Q: The target is a bacterial HEPN domain-containing protein, with this sequence: MAREFDFSLLKKQTVNYQQIEVTIHKAYKSVEASRKVLGTDTDSSFILAYEAMLKATLALMLSRGYRPRTALGHHKTLVDFSSFVLGEKFEGITAAYDSMRAKRNKVVYDIALVSEDEASQATILAGQYVDIIKNKIEEDNPQPRLL

The starting design is a 94-residue minibinder: GPSEEDKKKMEEAIKNLLEFADKNEDLLKELGLDKDKFKKALEEVEGRIDELKDMEDFFKEMDKMMEEAFKDDEVDMNEDLVYDLALKARVQAQ

Predicted starting complex, target first:
């Protein structure tokens, strides 16, 4: 499948490495929180895992000098941006991220439930994803040490 | 048509969104959403509740009506935004 991205959905923003570092740190904290609640609240664990992936992707976008054009409703934009930047090498994990985006909508509005196995897999995936994003940011910005 | 439980959830979601629109016009403007168009689309969905199967069908219909209402505007209306607004409206109503 072609990797194309519509940059009209974004605004340019001066790269702020402190903002990026904080955003990645919050993504890791969200993974940690997801792990901590996994045994007691599978829906919350899933949502926290998804939020970790969202925050990491926002950090990636910020590291490229962009931000979402709108304050809300940019979930798919972030998934598409991640797929564009990470490319075919990571298409499996970005497809999983997209699937989690769609499920998250139904979970937050109480339409769907999350099994323990599903929440466990989401937690593991989120940790792997945040690591991938952090490494990508550091490869593209070798001068400053971000984390 | 929907179950009695789902019909109540749909009606509550619409009520919350209508109230949210009145209280949060500035946010709607930031998103490029005219308040009156937004409320009219909600009222059209409300009139069709008895044709909908369940809450998933409800959100698909909301997305459809919102995308149609804003098709000529420079707005990225999508289902994720509809869910986010519905959640914000529910939280604000509590």
């Amino acid at each position: 499948m072609a990797r194309e991205f519509d940059f009209s959905l974004l605004k340019k923003q001066t790269v702020n490495y402190q903002q990026i570092e904080v955003t990645i740190h919050k993504a890791y904290k969200s993974v940690e929180a997801s792990r901590k609640v996994l045994g007691t609240d599978t829906d919350s664990s899933f949502i926290l895992a998804y939020e970790a992936m969202l925050k990491a992707t926002l950090a990636l976008m910020l590291s490229r000098g962009y931000r979402p054009r709108t304050a809300l409703g940019h979930h798919k934009t972030l998934v598409d941006f991640s797929s564009f930047v990470l490319g075919e090498k990571f298409e499996g994990i970005t497809a999983a991220y997209d699937s989690m985006r769609a499920k998250r909508n139904k979970v937050v509005y109480d339409i769907a439930l999350v099994s323990e196995d599903e929440a466990s897999q989401a937690t593991i995936l989120a940790g792997q994803y945040v690591d991938i994003i952090k490494n990508k940011i550091e490869e593209d910005n070798p001068q400053p040490r971000l984390l | 048509g929907p179950s009695e439980e789902d019909k109540k959830k749909m009606e509550e979601a619409i009520k919350n969104l209508l109230e949210f629109a009145d209280k949060n016009e500035d946010l709607l403007k930031e998103l490029g959403l005219d308040k009156d168009k937004f409320k009219k689309a909600l009222e059209e969905v409300e009139g069709r509740i008895d044709e909908l199967k369940d809450m998933e069908d409800f959100f698909k219909e909301m997305d459809k009506m919102m995308e149609e209402a804003f098709k000529d505007d420079e707005v990225d209306m999508n289902e994720d935004l509809v869910y986010d607004l519905a959640l914000k409206a529910r939280v604000q109503a509590q």

Where do they meet?

A: Mainly along the binder's fourth helix, with help from its first and third. The target offers a loop carrying Leu72 and Gly73, then His75, and a helical stretch running from polar Arg101, Arg104 and Asn105 to hydrophobic Val108 and Tyr109. All structures and outcomes here are computed predictions about that interface, not measurements.

Q: Binder Asp80 forms a salt bridge with target Arg101 and hydrogen bonds to Asn105 and the Lys76 backbone, while Leu81 rests on target Leu72 and Gly73. What is the verdict on Asp80 to Tyr with Leu81 to Val?

A: Very unfavourable; predicted binding drops sharply, and no reliable pose emerges. Tyrosine gives up the charge and valine has less reach, so either could be responsible.

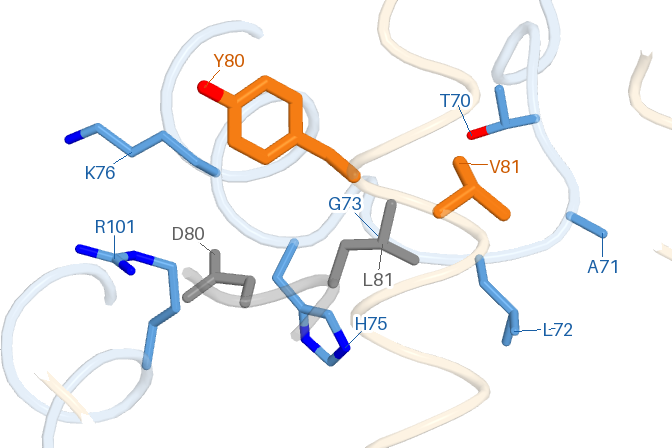
Asp80 to Tyr and Leu81 to Val, overlaid on the earlier pose near target Leu72, Gly73 and Arg101, with old side chains gray, new ones orange and target residues blue. Dashes in these pictures mark polar contacts in a single prediction; the text counts only contacts that most of the models share.

Q: Binder Ala13 grazes target Tyr109. Would Ala13 to Phe, with Leu81 to Asp at the Leu72 contact, improve on the running best?

A: No, it is a large predicted setback, with no dependable placement. A charge against a hydrophobic residue is probably costly, though phenylalanine's bulk may also matter.

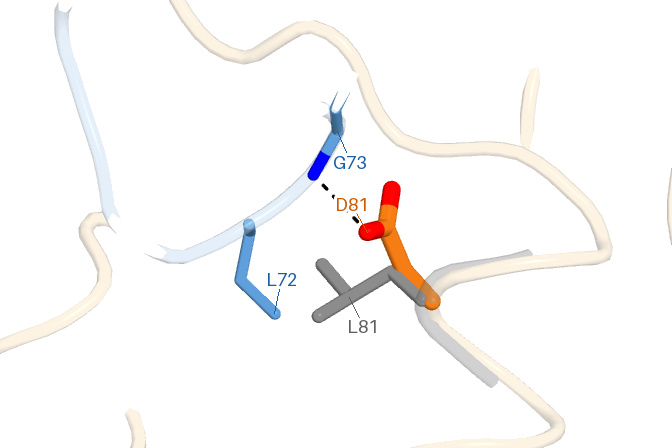
Leu81 to Asp beside target Leu72 and Gly73.

Q: Binder Leu27 brushes target Leu72, Leu81 lies against it, and Ala86 touches target Tyr109. Is a variant with Leu27 to Met, Leu81 to Ala and Ala86 to Gly stronger or weaker?

A: Much weaker in the prediction, and its position is uncertain. Two mutations remove hydrophobic surface, and glycine may also loosen the helix.

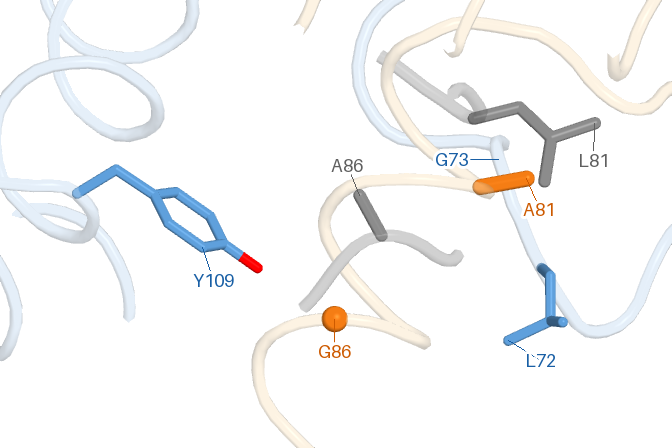
Leu81 to Ala and Ala86 to Gly with target Leu72, Gly73 and Tyr109.

Q: Binder Glu56 pairs with target Lys106, Phe59 covers Tyr109 and Ile111, and Asp84 bonds to His75 and Arg104. How do you judge Glu56 to Lys, Phe59 to Leu and Asp84 to Asn together?

A: Strongly unfavourable for predicted binding, with no trustworthy pose. Two salt bridge partners and an aromatic ring go at once, so the cause cannot be narrowed down.

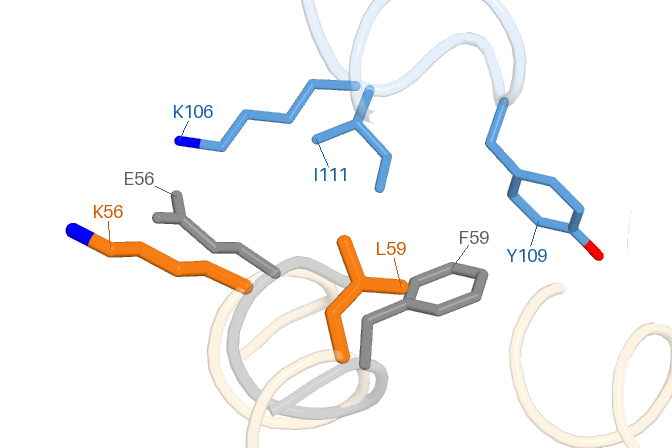
Phe59 to Leu and Glu56 to Lys, overlaid on the earlier pose by target Lys106, Tyr109 and Ile111.

Q: Binder Arg90 touches target Tyr109, hydrogen bonds to the Val108 backbone and pairs with Asp110. Would Arg90 to Phe be an upgrade, combined with Leu81 to Arg facing the target's Leu72 loop?

A: No, a major computed setback, leaving the complex ill defined. Phenylalanine cannot make those polar bonds, and arginine probably suits the hydrophobic contact poorly.

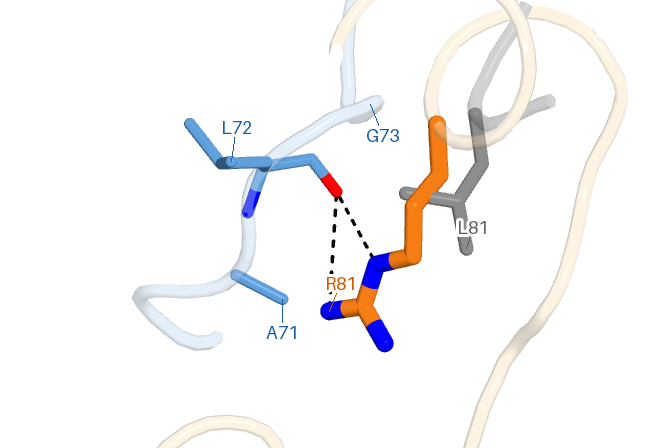
Leu81 to Arg beside target Ala71, Leu72 and Gly73.

Q: Binder Tyr83, in the fourth helix, lies against target Asn105, Tyr109 and Ile111. Does Tyr83 to Thr give a stronger or a weaker binder?

A: A stronger one, as predicted, and it becomes the running best. Thr83 nestles against target Arg104, Asn105, Val108 and Tyr109 and hydrogen bonds to Asn105. Binder Phe58 now reaches Tyr109 and Phe59 reaches Asn105, although Glu56 loses its salt bridge. The smaller side chain seems to let its neighbours settle onto the target.

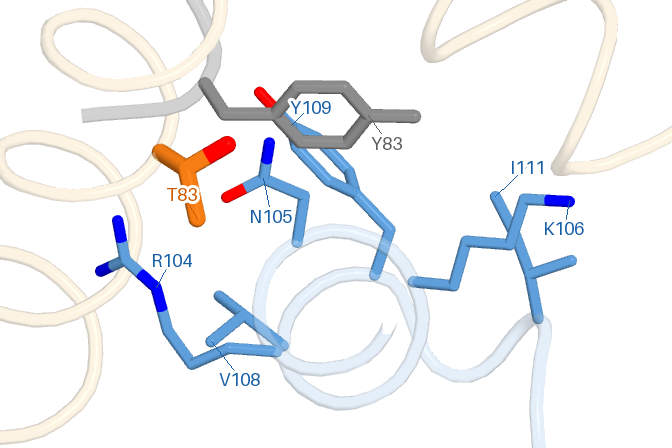
Tyr83 to Thr among target Arg104, Asn105, Val108, Tyr109 and Ile111.

Q: With Thr83 in place, binder Leu81 still meets target Leu72 and Gly73, and Arg90 still holds Val108 and Asp110. Your verdict on Leu81 to Val with Arg90 to Thr?

A: Unfavourable; modelled binding falls a long way. Val81 keeps only Gly73, Thr90 has no lasting contact, and binder Asn78 loses its hydrogen bond to Gly73. Both replacements appear too short.

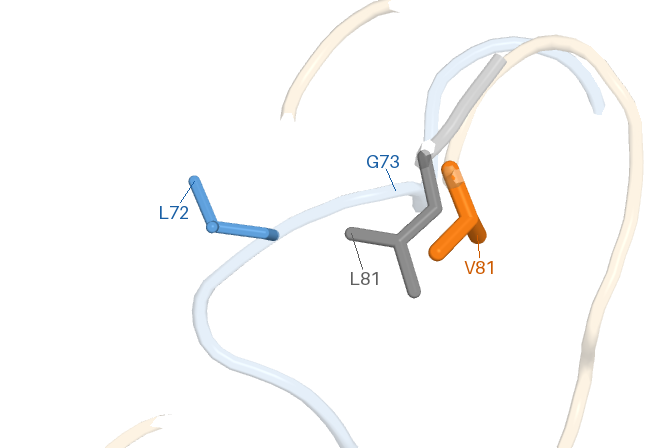
Leu81 to Val beside target Leu72 and Gly73.

Q: Binder Asn78, in a loop, and Asp84 both hydrogen bond to the target's Gly73 backbone, and Asp84 also engages His75 and Arg104. Would Asn78 to Ser with Asp84 to Asn be an improvement?

A: No, a severe predicted setback, without a credible pose. Losing the charge opposite Arg104 is a plausible cause, but Asp84 has not changed alone.

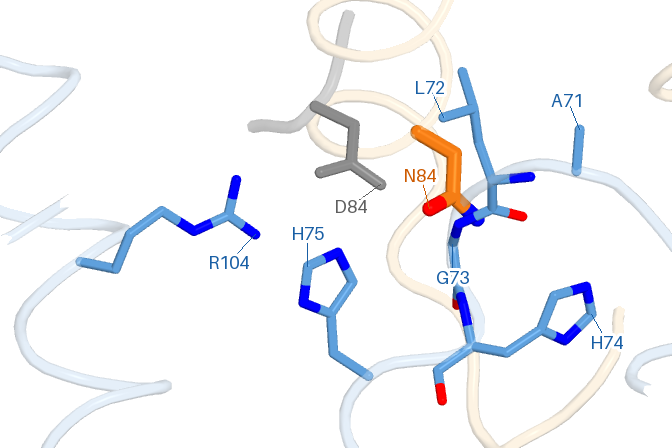
Asp84 to Asn, overlaid on the earlier pose near target Gly73, His75 and Arg104.

Q: Binder Leu31, in the first helix, touches target Leu72, and Asp80 sits among His75, Arg101 and Asn105. Stronger or weaker with Leu31 to Phe and Asp80 to Glu?

A: Far weaker by the prediction, which cannot place the binder with confidence. Both mutations keep the chemical character but add size, so crowding is a possible explanation.

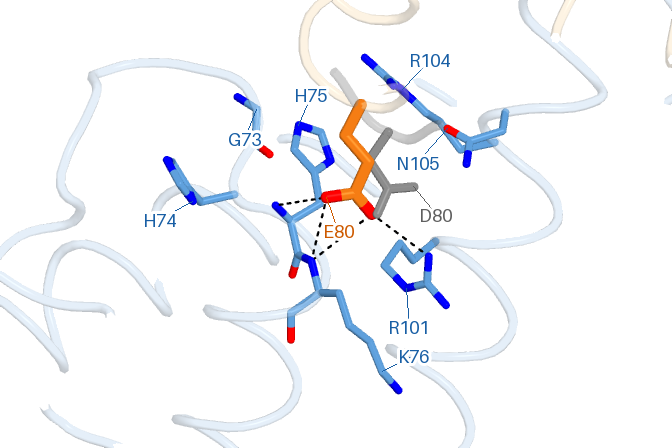
Asp80 to Glu among target His75, Arg101, Arg104 and Asn105.

Q: Binder Thr83 touches target Arg104, Val108 and Tyr109 and hydrogen bonds to Asn105. How does Thr83 to Asn rate?

A: Very unfavourably; computed binding goes well down. Asn83 keeps the bond to Asn105 but loses the other partners. Evidently the hydrogen bond is not enough, and threonine's compact, branched shape probably supplies the fit.

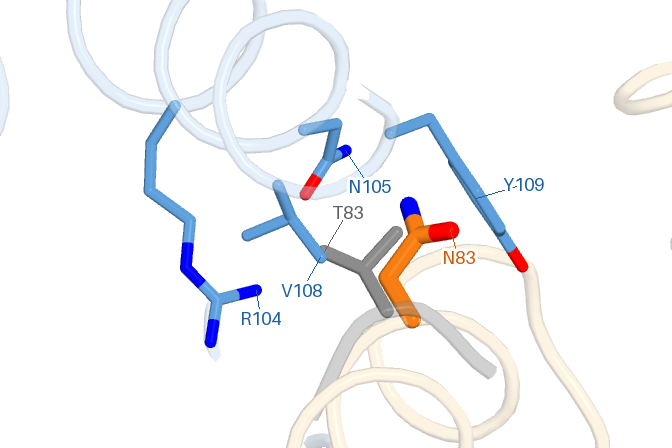
Thr83 to Asn with target Arg104, Asn105, Val108 and Tyr109.

Q: In the binder's third helix, Phe58 and Phe59 both lean on target Tyr109, and Phe59 also meets Asn105 and Ile111. Would Phe58 to Asn with Phe59 to Ile advance the design?

A: No, it is predicted to set it far back, with no settled pose. Removing both rings likely strips cover from Tyr109 and may disturb the binder's own core.

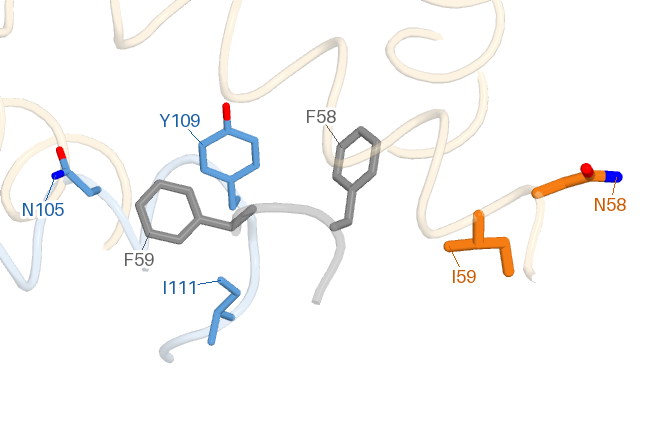
Phe59 to Ile and Phe58 to Asn, overlaid on the earlier pose by target Asn105, Tyr109 and Ile111.

Q: Binder Glu56 now only skims target Lys106 and Ile111, while Phe58 rests on Tyr109. Is the Glu56 to Ser, Phe58 to Ile variant stronger or weaker?

A: Much weaker, as modelled. Neither new residue holds the target, and Thr83 loses its bond to Asn105. Binder Met10 and Ala13 meet Tyr109 instead, suggesting that the binder shifts, perhaps for want of the Phe58 ring.

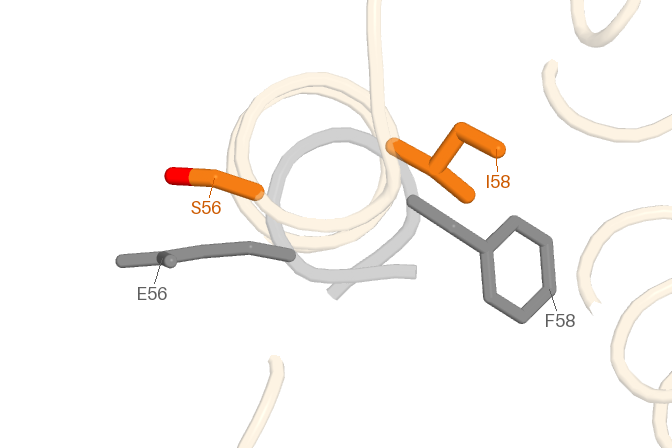
Glu56 to Ser and Phe58 to Ile, with the old binder overlaid on the new pose and no target residue near enough to draw.

Q: Binder Glu30 grazes target Thr70 and Ala71, Leu85 grazes Leu72, and Lys88 lies against Leu72. What verdict for Glu30 to Arg, Leu85 to Thr and Lys88 to Val?

A: Unfavourable, with a steep predicted drop and no reliable pose. These modest contacts do not explain it, though two β-branched residues might weaken the fourth helix.

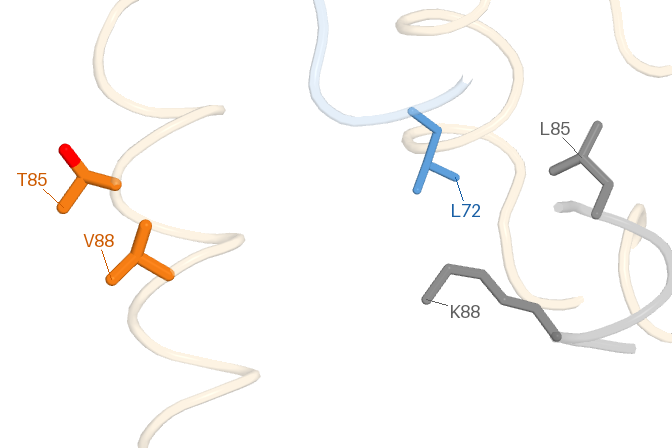
Lys88 to Val and Leu85 to Thr near target Leu72.

Q: Binder Arg90 bonds to the target's Val108 backbone and Asp110. Would Arg90 to Tyr alone improve matters?

A: No, it is a predicted setback. Tyr90 finds no stable partner, which suggests that this position benefits from a flexible, positively charged side chain.

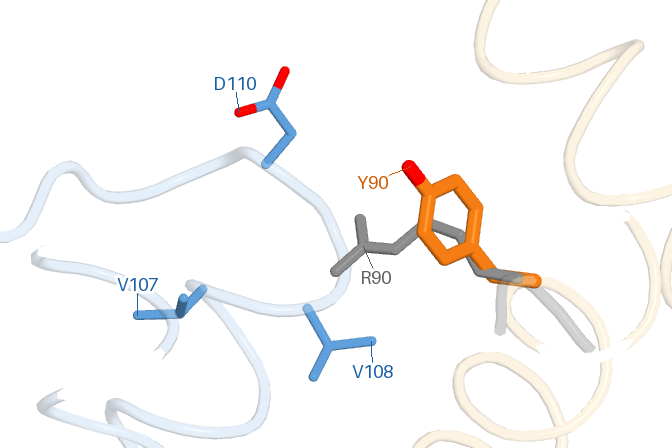
Arg90 to Tyr near target Val107, Val108 and Asp110.

Q: Binder Thr83 sits against target Arg104, Asn105, Val108 and Tyr109. Is Thr83 to Leu stronger or weaker?

A: Far weaker in the computation, with no convincing placement. Leucine is larger and has no hydroxyl, so it probably fits neither the space nor Asn105.

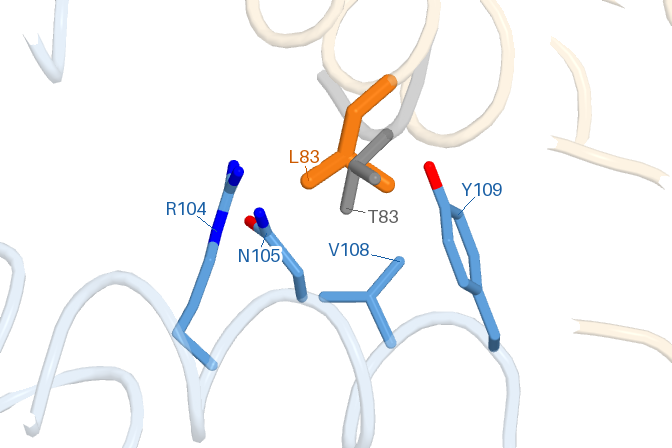
Thr83 to Leu with target Arg104, Asn105, Val108 and Tyr109.

Q: Binder Leu31 and Lys88 touch target Leu72, and Asn78 bonds to the Gly73 backbone. How do you judge Leu31 to Ile, Asn78 to Asp and Lys88 to Gly?

A: Favourable; predicted binding goes up, and all three carry into the running best. Ile31 touches target Thr70 as well as Leu72, and binder Leu27 now rests on Leu72, while Asp78 and Gly88 make no persistent contact. Better packing around the loop may outweigh those losses, but no single mutation can be credited.

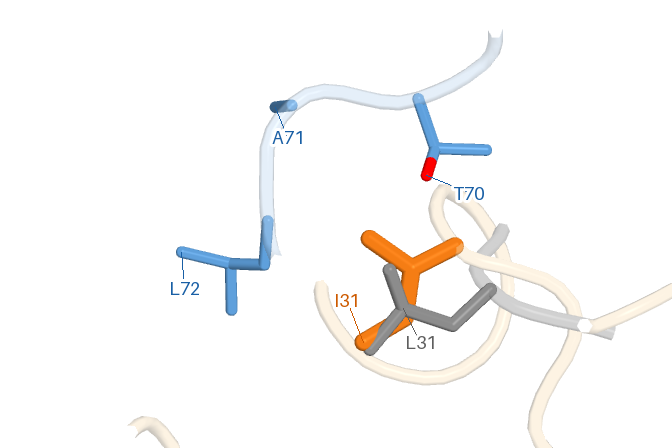
Leu31 to Ile beside target Thr70, Ala71 and Leu72.

Q: Binder Ile31 meets target Thr70 and Leu72, Thr83 meets Arg104, Asn105 and Val108, and Leu87 meets Val108. Would Ile31 to Leu, Thr83 to Tyr and Leu87 to Tyr beat the running best?

A: No, a large modelled setback. Leu31 and Tyr87 keep the same partners, but Tyr83 returns to its starting contacts, without the Asn105 hydrogen bond. Binder Phe58 leaves Tyr109 and Phe59 leaves Asn105. This undoes the earlier rearrangement, making Tyr83 the likeliest cause, though not an isolated one.

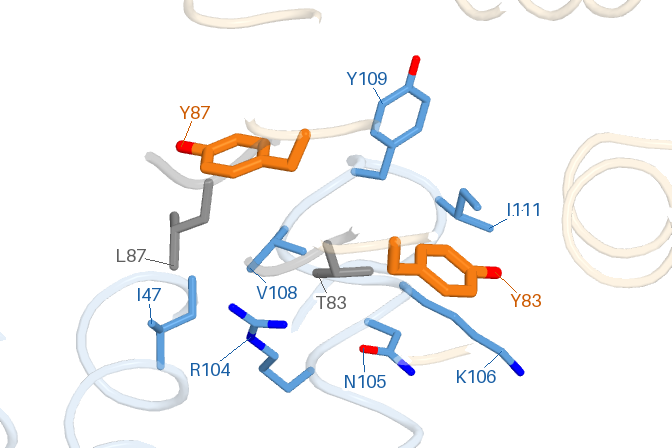
Thr83 to Tyr and Leu87 to Tyr near target Asn105, Val108, Tyr109 and Ile111.

Q: Binder Ala86 touches target Tyr109, and Arg90 at this point holds just the Val108 backbone. Stronger or weaker with Ala86 to Val and Arg90 to Lys?

A: Stronger by prediction, and both are kept. Val86 contacts Val108 as well as Tyr109, while Lys90 retains the backbone bond and forms a salt bridge with Asp110. Binder Met62 reaches Tyr109, Glu79 bonds to Asn105, and Glu56 pairs with Lys106 again. Fuller packing and a well-placed charge may both contribute.

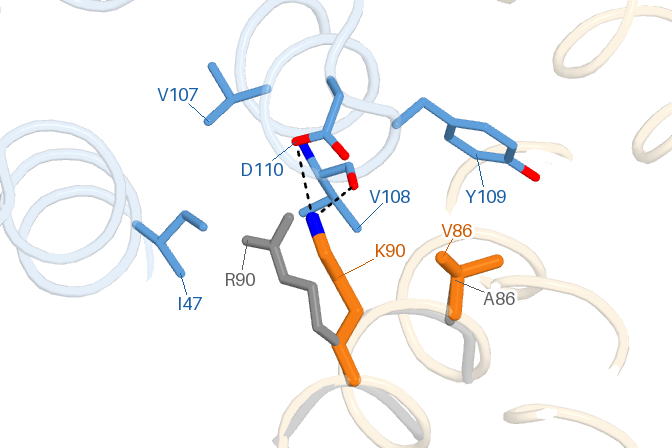
Arg90 to Lys and Ala86 to Val by target Val108, Tyr109 and Asp110.

Q: Which design is best overall?

A: That last variant, which has a confidently modelled interface and is predicted to bind far better than the start. It carries Ile31, Asp78, Thr83, Val86, Gly88 and Lys90: GPSEEDKKKMEEAIKNLLEFADKNEDLLKEIGLDKDKFKKALEEVEGRIDELKDMEDFFKEMDKMMEEAFKDDEVDMDEDLVTDLVLGAKVQAQ

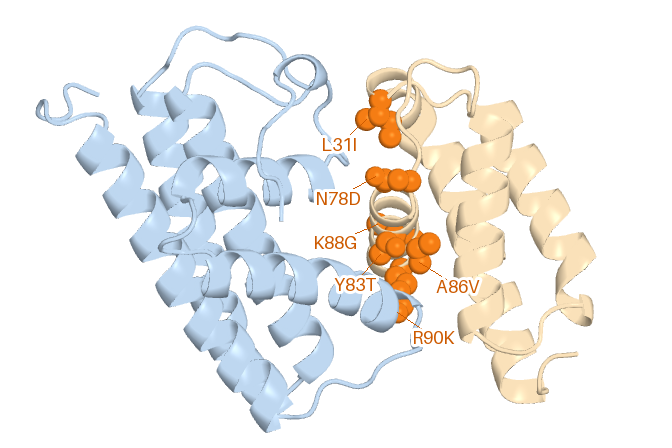
The final complex, with the target pale blue, the binder pale orange and side chains that differ from the start as orange spheres.

Q: What does this target want from a binder?

A: The predictions favour short acidic residues at binder positions 80 and 84, facing target Arg101, Arg104 and His75, and a compact threonine at 83 that both packs and bonds to Asn105. They favour hydrophobic cover for target Val108 and Tyr109, from binder Phe58, Phe59, Val86 and Leu87, and for target Leu72, from binder Ile31 and Leu81. Position 90 does best with lysine or arginine, reaching the target's Val108 backbone and Asp110.

They argue against larger side chains at 83 and an uncharged residue at 90. Shrinking or charging Leu81, altering either aspartate and removing the phenylalanine rings also look unwise, although that evidence comes only from combined mutations.